The target was the bacterial Stage 0 sporulation protein A homolog.

Target sequence: MKWRERNMKKKPDKKIMLVDDSPIMLRNIKNILDRKYEVFLTTSGQQALKAIPEKEPDVVVLDYKMPDLDGKAVFEEMQKDEYMKNIPVIFLTSVSDSKTIQSILALKPAGYILKPPDKDKVLETIQEALRKK

Starting binder: SDEPLAGLSPEQRRRVRAMMQSYIEAKRRGDPSASELFDRLVREFKALGPQRQLQAMLDRLMRQLQ

Predicted structure:
């Protein structure tokens, strides 16, 4: 299928990977994004690190607090890889304590969104991350 | 823009604006006091109630510290 025909038939140009251990959160964010983006869902940090090279997402939306491999660990593993380090990461988390926020901001992510997410804020932050890429 | 300061009294607005500026300067210098200043900012915005104001403050700080 040619690029123009694929786009005219509403196939999304950009791919977003969501990483969150809450199936309800994943569904809620996917519902926000489905009209504009191809969306991939992962439920753990390990699943995300395995899927990112295969799916080649343009942006990763990453929960900070997850069991086993948390968002900081996922981000740091992405920075070690020549390909994954160039993928913008947006943290989406319920964490609002000062020390954790400072730790997240020190990673210099492409964005940081507090849960519960506002629909417009999610879309705006993803659009900005894609623009800078 | 003073979006994170919307709904604050003039006294609160002056205090918070001064705290944000102090944090930005300390962060740019690499001053270890930046961590404590950030703690105070987060406490001030949490005491205001609406999480959207904390989000707006974080957005502004991230923009100014690029």
């Amino acid at each position: 299928m040619k690029w123009r025909e694929r786009n005219m038939k509403k196939k999304p140009d950009k791919k977003i990977m969501l990483v969150d251990d809450s199936p309800i959160m994943l569904r809620n964010i996917k519902n926000i994004l489905d009209r504009k983006y191809e969306v991939f869902l992962t439920t753990s940090g390990q699943q995300a690190l395995k899927a990112i090279p295969e799916k080649e997402p343009d942006v990763v939306v990453l929960d900070y607090k997850m069991p086993d491999l948390d968002g900081k660990a996922v981000f740091e593993e992405m920075q070690k890889d020549e390909y994954m380090k160039n993928i913008p990461v947006i943290f989406l988390t319920s964490v609002s304590d000062s020390k954790t926020i400072q730790s997240i901001l020190a990673l210099k992510p492409a964005g940081y969104i507090l849960k519960p997410p506002d629909k417009d804020k999610v879309l705006e932050t993803i659009q900005e991350a894609l623009r800078k890429k | 823009s003073d979006e994170p300061l919307a709904g604050l009294s003039p006294e609160q607005r002056r205090r918070v604006r001064a705290m944000m500026q102090s944090y930005i300067e300390a962060k740019r210098r690499g001053d270890p006091s930046a961590s404590e200043l950030f703690d105070r900012l987060v406490r001030e915005f949490k005491a205001l109630g609406p999480q959207r104001q904390l989000q707006a403050m974080l957005d502004r700080l991230m923009r100014q510290l690029q």

All structures and binding effects described here were computed, and would need confirming by experiment.

The first trial made A34L and F38N in the binder's second helix. Ala34 had no lasting target contact, while Phe38 lay against the target's Ser98, Ile101, Gln102 and Leu105. Set against the starting baseline, the variant was a far weaker predicted binder. It could not be placed reliably, plausibly because a small polar amide had replaced the ring, though neither change was tested alone.

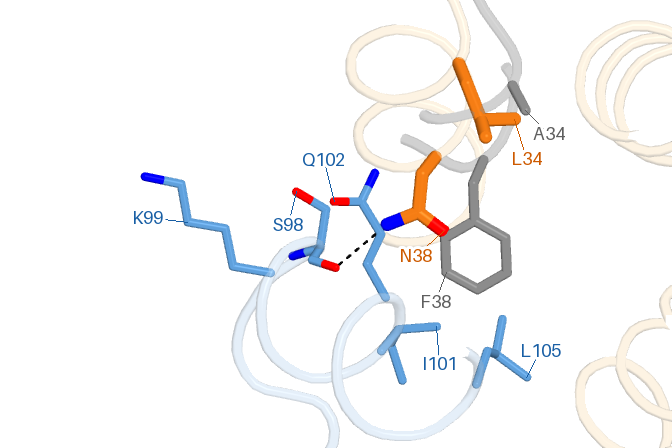
F38N and A34L near target Ser98, Ile101, Gln102 and Leu105, with old side chains gray, new ones orange and target residues blue. In every panel, a dashed line is a polar contact in that particular model; only those that persist from model to model count as bonds in the text.

K46A and Q55D replaced Lys46, which hydrogen-bonded to the backbone of target Ser96, and Gln55 in the third helix, which did likewise with target Tyr112 and Leu114. Predicted affinity decreased sharply. No dependable binding arrangement emerged; neither new side chain could donate those hydrogen bonds, a likely cause.

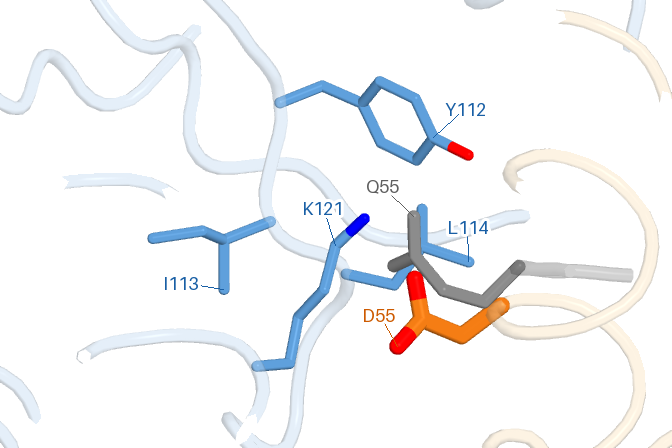
Q55D beside target Tyr112, Ile113, Leu114 and Lys121.

F38I and Q51H changed the binder's Phe38 ring and Gln51, which touched target Leu114 and bonded to the Lys115 backbone. Computed affinity moved downward. His51 met target Val95 and Pro116, and binder Val42 reached target Ile101, but Ile38 kept only target Gln102, suggesting that it covered too little of the target's helix.

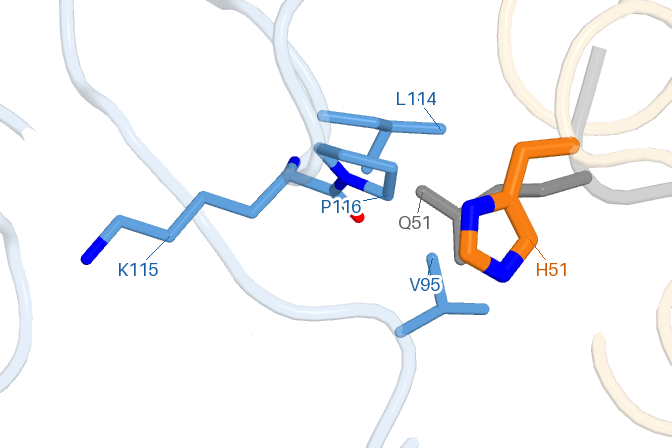
Q51H among target Val95, Leu114, Lys115 and Pro116.

K46H and L58A altered the lysine bonded to target Ser96 and the leucine nestled among target Ile101, Tyr112 and Leu114. The modelled binder was far inferior to the baseline. Its position was uncertain, and alanine may have left a hollow in the nonpolar interface.

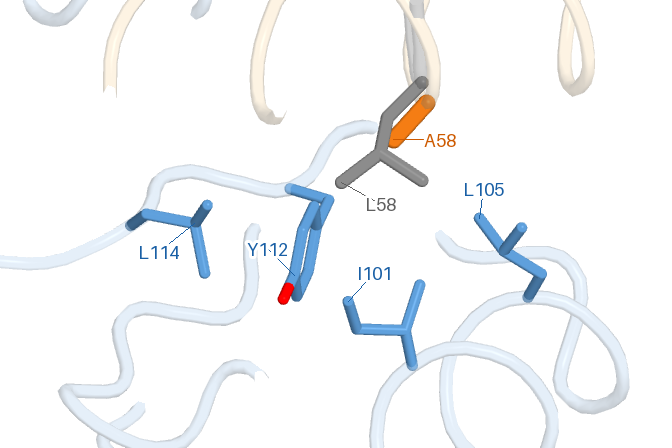
L58A facing target Ile101, Leu105, Tyr112 and Leu114.

S35D and D59S replaced Ser35, hydrogen-bonded to target Gln102, and Asp59, salt-bridged to target Lys121. The variant was predicted to bind more weakly than the baseline. Asp35 touched Gln102 without bonding and Ser59 had no steady partner, so the lost polar links probably mattered.

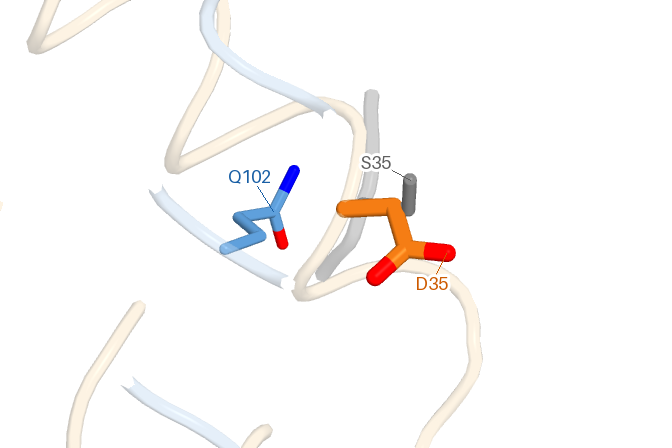
S35D next to target Gln102.

F38Y added a hydroxyl to the ring covering target Ile101 and Leu105, and L54W enlarged a leucine resting on target Leu114. Expected affinity fell steeply. There was no trustworthy structure to explain this, although crowding at either position was possible.

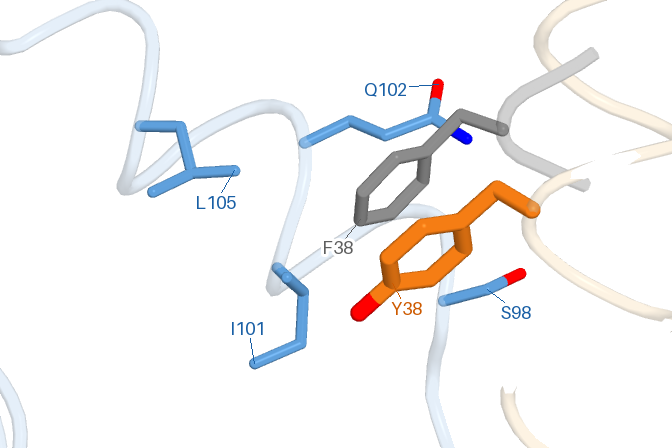
F38Y against target Ser98, Ile101, Gln102 and Leu105.

D39E lengthened the aspartate that hydrogen-bonded to target Ser98 and Gln102, while L54S shrank the leucine on target Leu114. Under these changes, modelled affinity moved far downward. The complex was poorly defined, perhaps because serine surrendered nonpolar contact or glutamate overshot its partners.

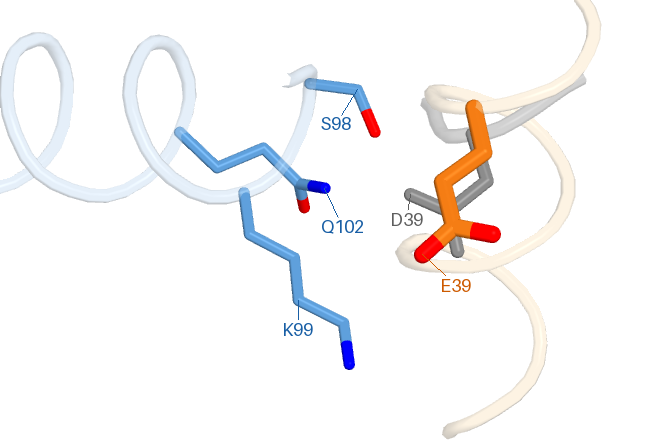
D39E near target Ser98, Lys99 and Gln102.

F38T and D39N changed the neighbouring ring and carboxylate that both met target Ser98 and Gln102. In predicted binding, the result was much inferior to the baseline. No clear placement was found. As with asparagine and isoleucine, threonine presumably could not supply the ring's broad surface.

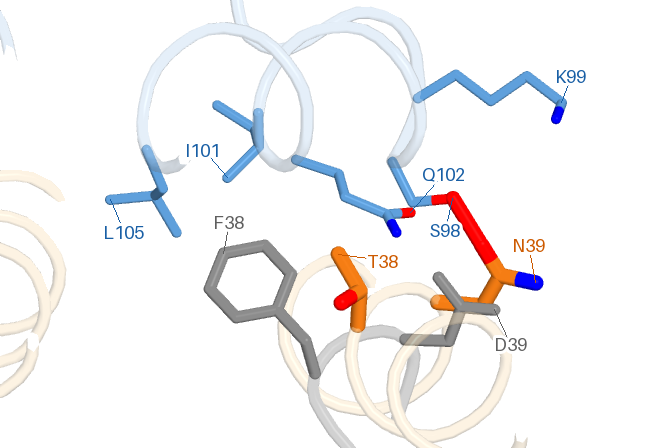
F38T and D39N opposite target Ser98, Ile101, Gln102 and Leu105.

V42F and L54M replaced Val42, which touched target Ser98, and Leu54, on target Leu114. This variant was a stronger predicted binder and became the baseline. Phe42 spread across target Val95, Asp97, Ser98 and Ile101, while Met54 kept Leu114 and added Val95. The larger ring and flexible methionine probably buried more nonpolar surface, though their shares could not be separated.

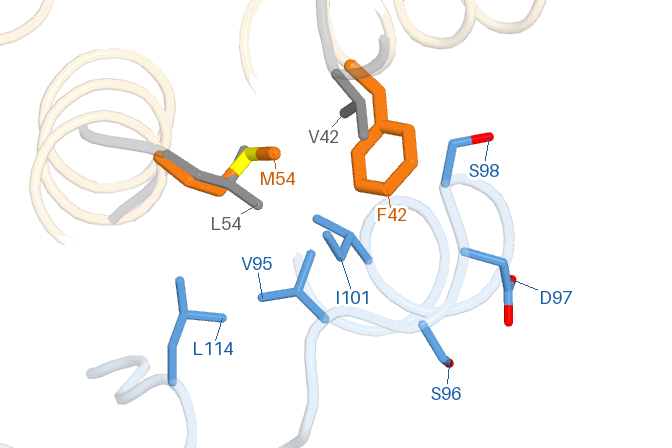
V42F and L54M with target Val95, Asp97, Ser98, Ile101 and Leu114.

S35D, at the serine bonded to target Gln102, was next paired with Q66L, at the binder's unengaged last residue. Computed affinity decreased. Leu66 reached target Lys108, but Asp35 only grazed Gln102. Both trials with Asp35 lost the hydrogen bonds there, pointing to a preference for serine, whose hydroxyl can donate one.

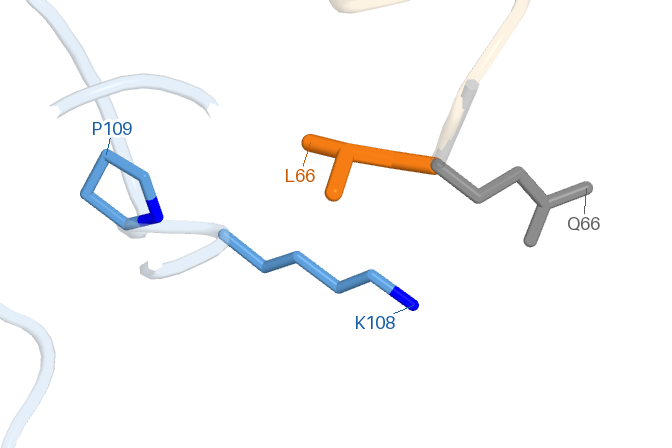
Q66L near target Lys108 and Pro109.

D39Q and Q55Y replaced Asp39, bonded to target Ser98 and Gln102, and Gln55, bonded to the target backbone at Tyr112 and Leu114. Predicted affinity moved downward. Tyr55 lay along target Tyr112, Ile113, Leu114 and Lys121 and still made hydrogen bonds, and binder Asp59 and Met62 gained contact with Tyr112. However, Gln39 merely brushed Ser98, binder Ser35 lost a bond to Gln102, and binder Leu58 left Leu114. The losses apparently outweighed the gains.

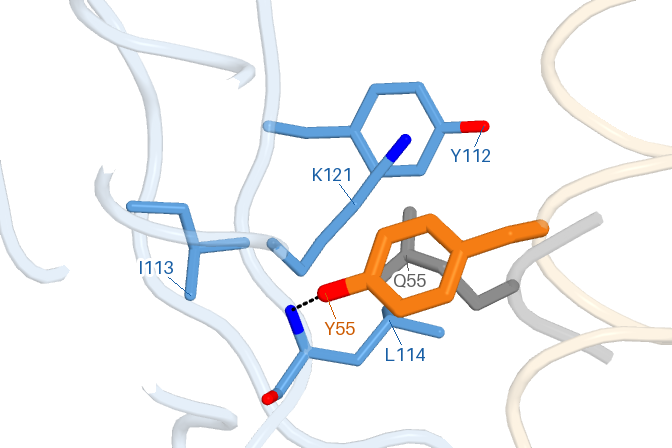
Q55Y alongside target Tyr112, Ile113, Leu114 and Lys121.

L58H and M62I changed Leu58, among target Ile101, Tyr112 and Leu114, and Met62, on target Leu105 and Gly111. Modelled binding was far inferior to the baseline's. His58 hydrogen-bonded to Tyr112 but lost Leu114, Ile62 traded Gly111 for Tyr112, and binder Phe42 came away from Ile101. A polar ring was probably ill suited to this greasy site.

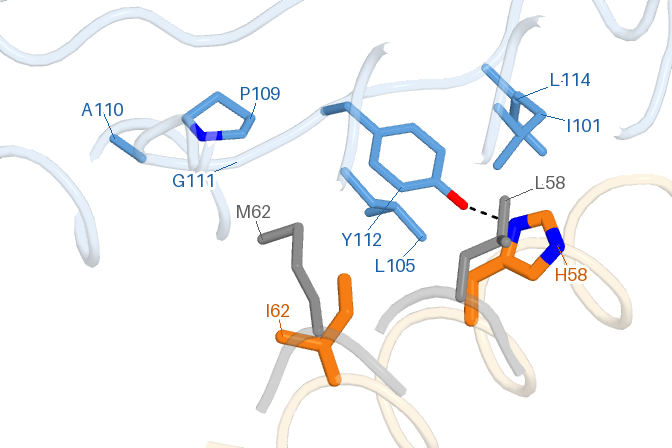
L58H and M62I by target Ile101, Leu105, Gly111, Tyr112 and Leu114.

Q51I and L58I replaced Gln51, by then bonded to the backbone of target Leu114 and Pro116, and the leucine among target Ile101, Tyr112 and Leu114. The variant was a stronger computed binder and was carried forward as the baseline. Ile51 settled against target Val95 and Leu114, Ile58 kept the leucine's partners, and binder Met62 gained Tyr112. Nonpolar contact at position 51 may have been worth more than the hydrogen bonds, but neither change was isolated.

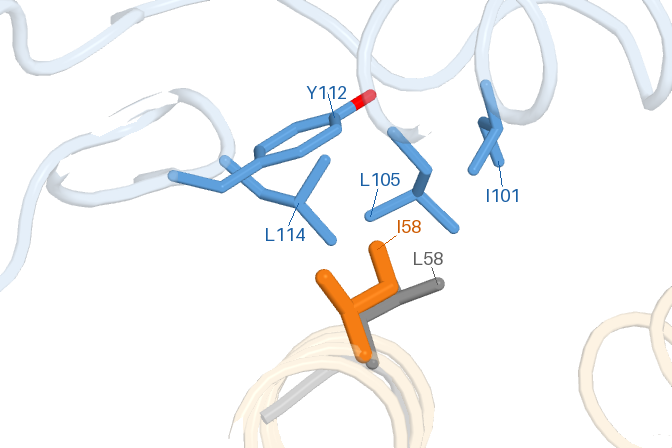
L58I facing target Ile101, Leu105, Tyr112 and Leu114.

D39Q and I58Y altered the aspartate bonded to target Ser98 and Gln102 and the isoleucine on target Ile101, Tyr112 and Leu114. Expected affinity decreased greatly. Tyr58 retained those partners, but Gln39 scarcely reached Ser98 and binder Ser35 lost its backbone bond to Gln102. This echoed the earlier D39Q trial; tyrosine's bulk may have added strain, though the contacts did not show it.

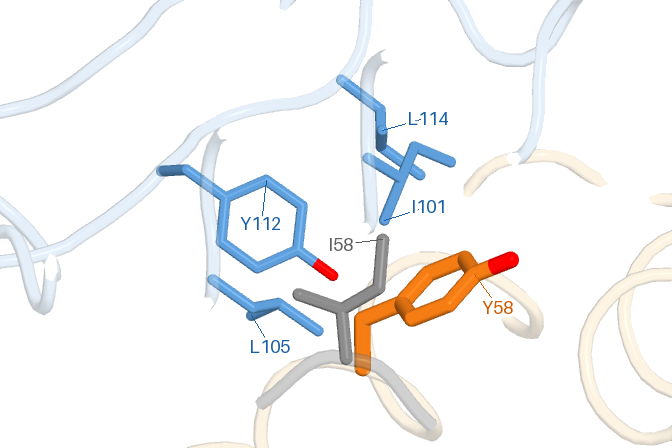
I58Y amid target Ile101, Leu105, Tyr112 and Leu114.

Q55F and D59E replaced the glutamine bonded to the target's Tyr112 and Leu114 backbone and the aspartate paired with target Lys121. Predicted affinity moved sharply downward. Glu59 kept the salt bridge and Phe55 reached target Thr93, Val95 and Ile101, but glutamine's side-chain bonds were gone. Binder Phe42 also lost Ile101, and binder Met54 and Ile58 lost Leu114, suggesting that the new ring displaced its neighbours.

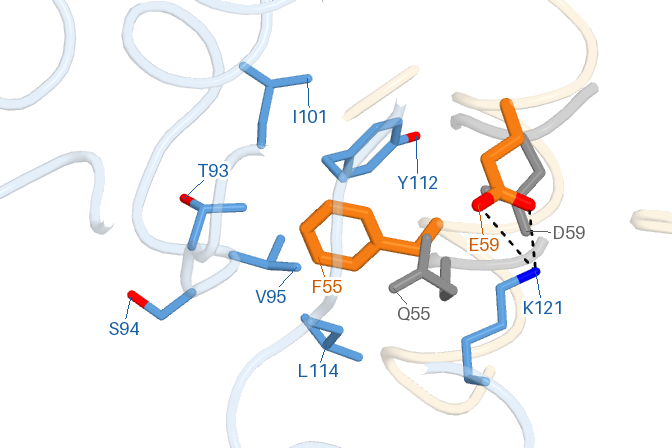
Q55F and D59E with target Thr93, Val95, Ile101, Tyr112, Leu114 and Lys121.

I51E and M62S changed Ile51, on target Val95 and Leu114, and Met62, on target Leu105, Gly111 and Tyr112. Binding was predicted to be inferior to the baseline's. Glu51 only skimmed the target around Val95 and Leu114, and Ser62 hardly met Leu105, consistent with both sites favoring nonpolar bulk.

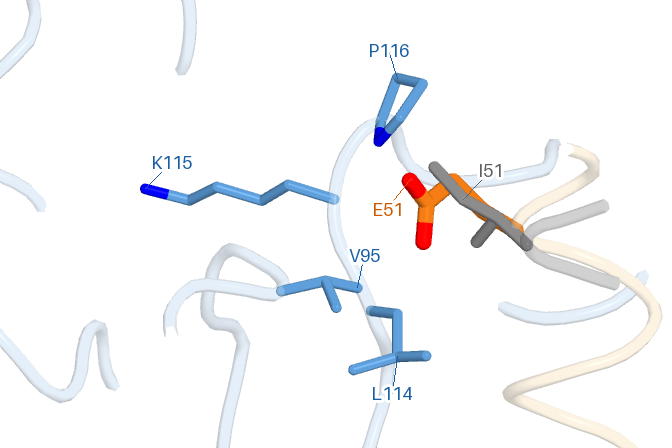
I51E near target Val95, Leu114, Lys115 and Pro116.

F38I and I51V shortened the ring spanning target Ser98, Ile101, Gln102 and Leu105 and the isoleucine on target Val95 and Leu114. The variant was a far weaker modelled binder than the baseline. No reliable complex emerged, perhaps because both nonpolar contacts had been trimmed at once.

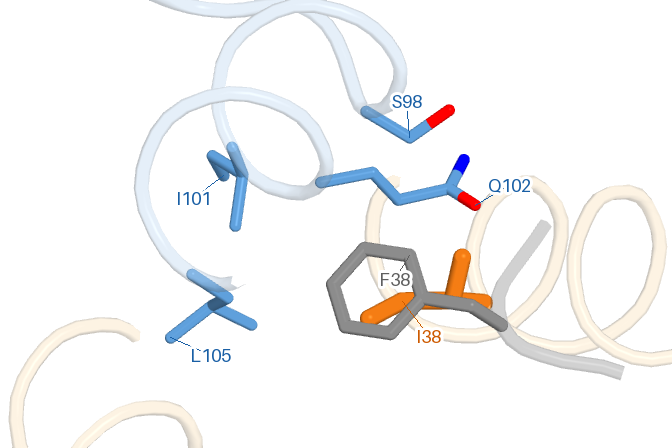
F38I opposite target Ser98, Ile101, Gln102 and Leu105.

The best design carried V42F, Q51I, L54M and L58I. Its interface was modelled with confidence, and it was predicted to bind far better than the start.

Final binder: SDEPLAGLSPEQRRRVRAMMQSYIEAKRRGDPSASELFDRLFREFKALGPIRQMQAMIDRLMRQLQ

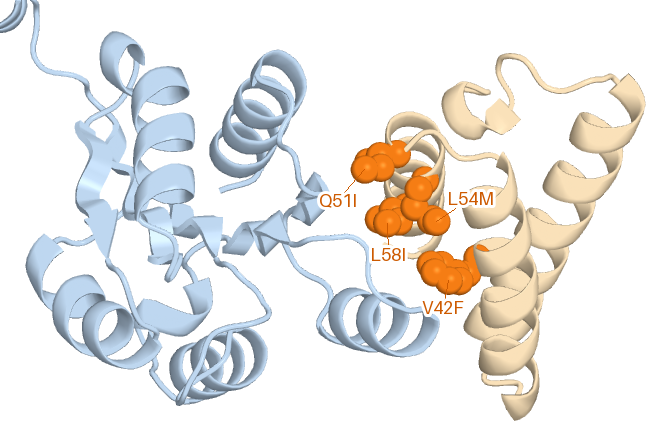
The final complex, with the target pale blue, the binder pale orange and the changed side chains as orange spheres.

The predictions favored a nonpolar core over the target's Val95, Ile101, Leu105, Tyr112 and Leu114. On the binder, this meant phenylalanines at 38 and 42, isoleucines at 51 and 58, and methionines at 54 and 62. Around that core they favored the original polar links: Ser35 to target Gln102, Asp39 to target Ser98 and Gln102, Gln55 to the target's strand backbone, and Asp59 to target Lys121. They disfavored every tested replacement of binder Phe38, Asp39 or Gln55, along with acids at 35 or 51, serine or tryptophan at 54, small or aromatic residues at 58, and serine at 59 or 62. Because changes came in pairs, these preferences remained inferences, but new contacts tended to pay only when the polar links survived.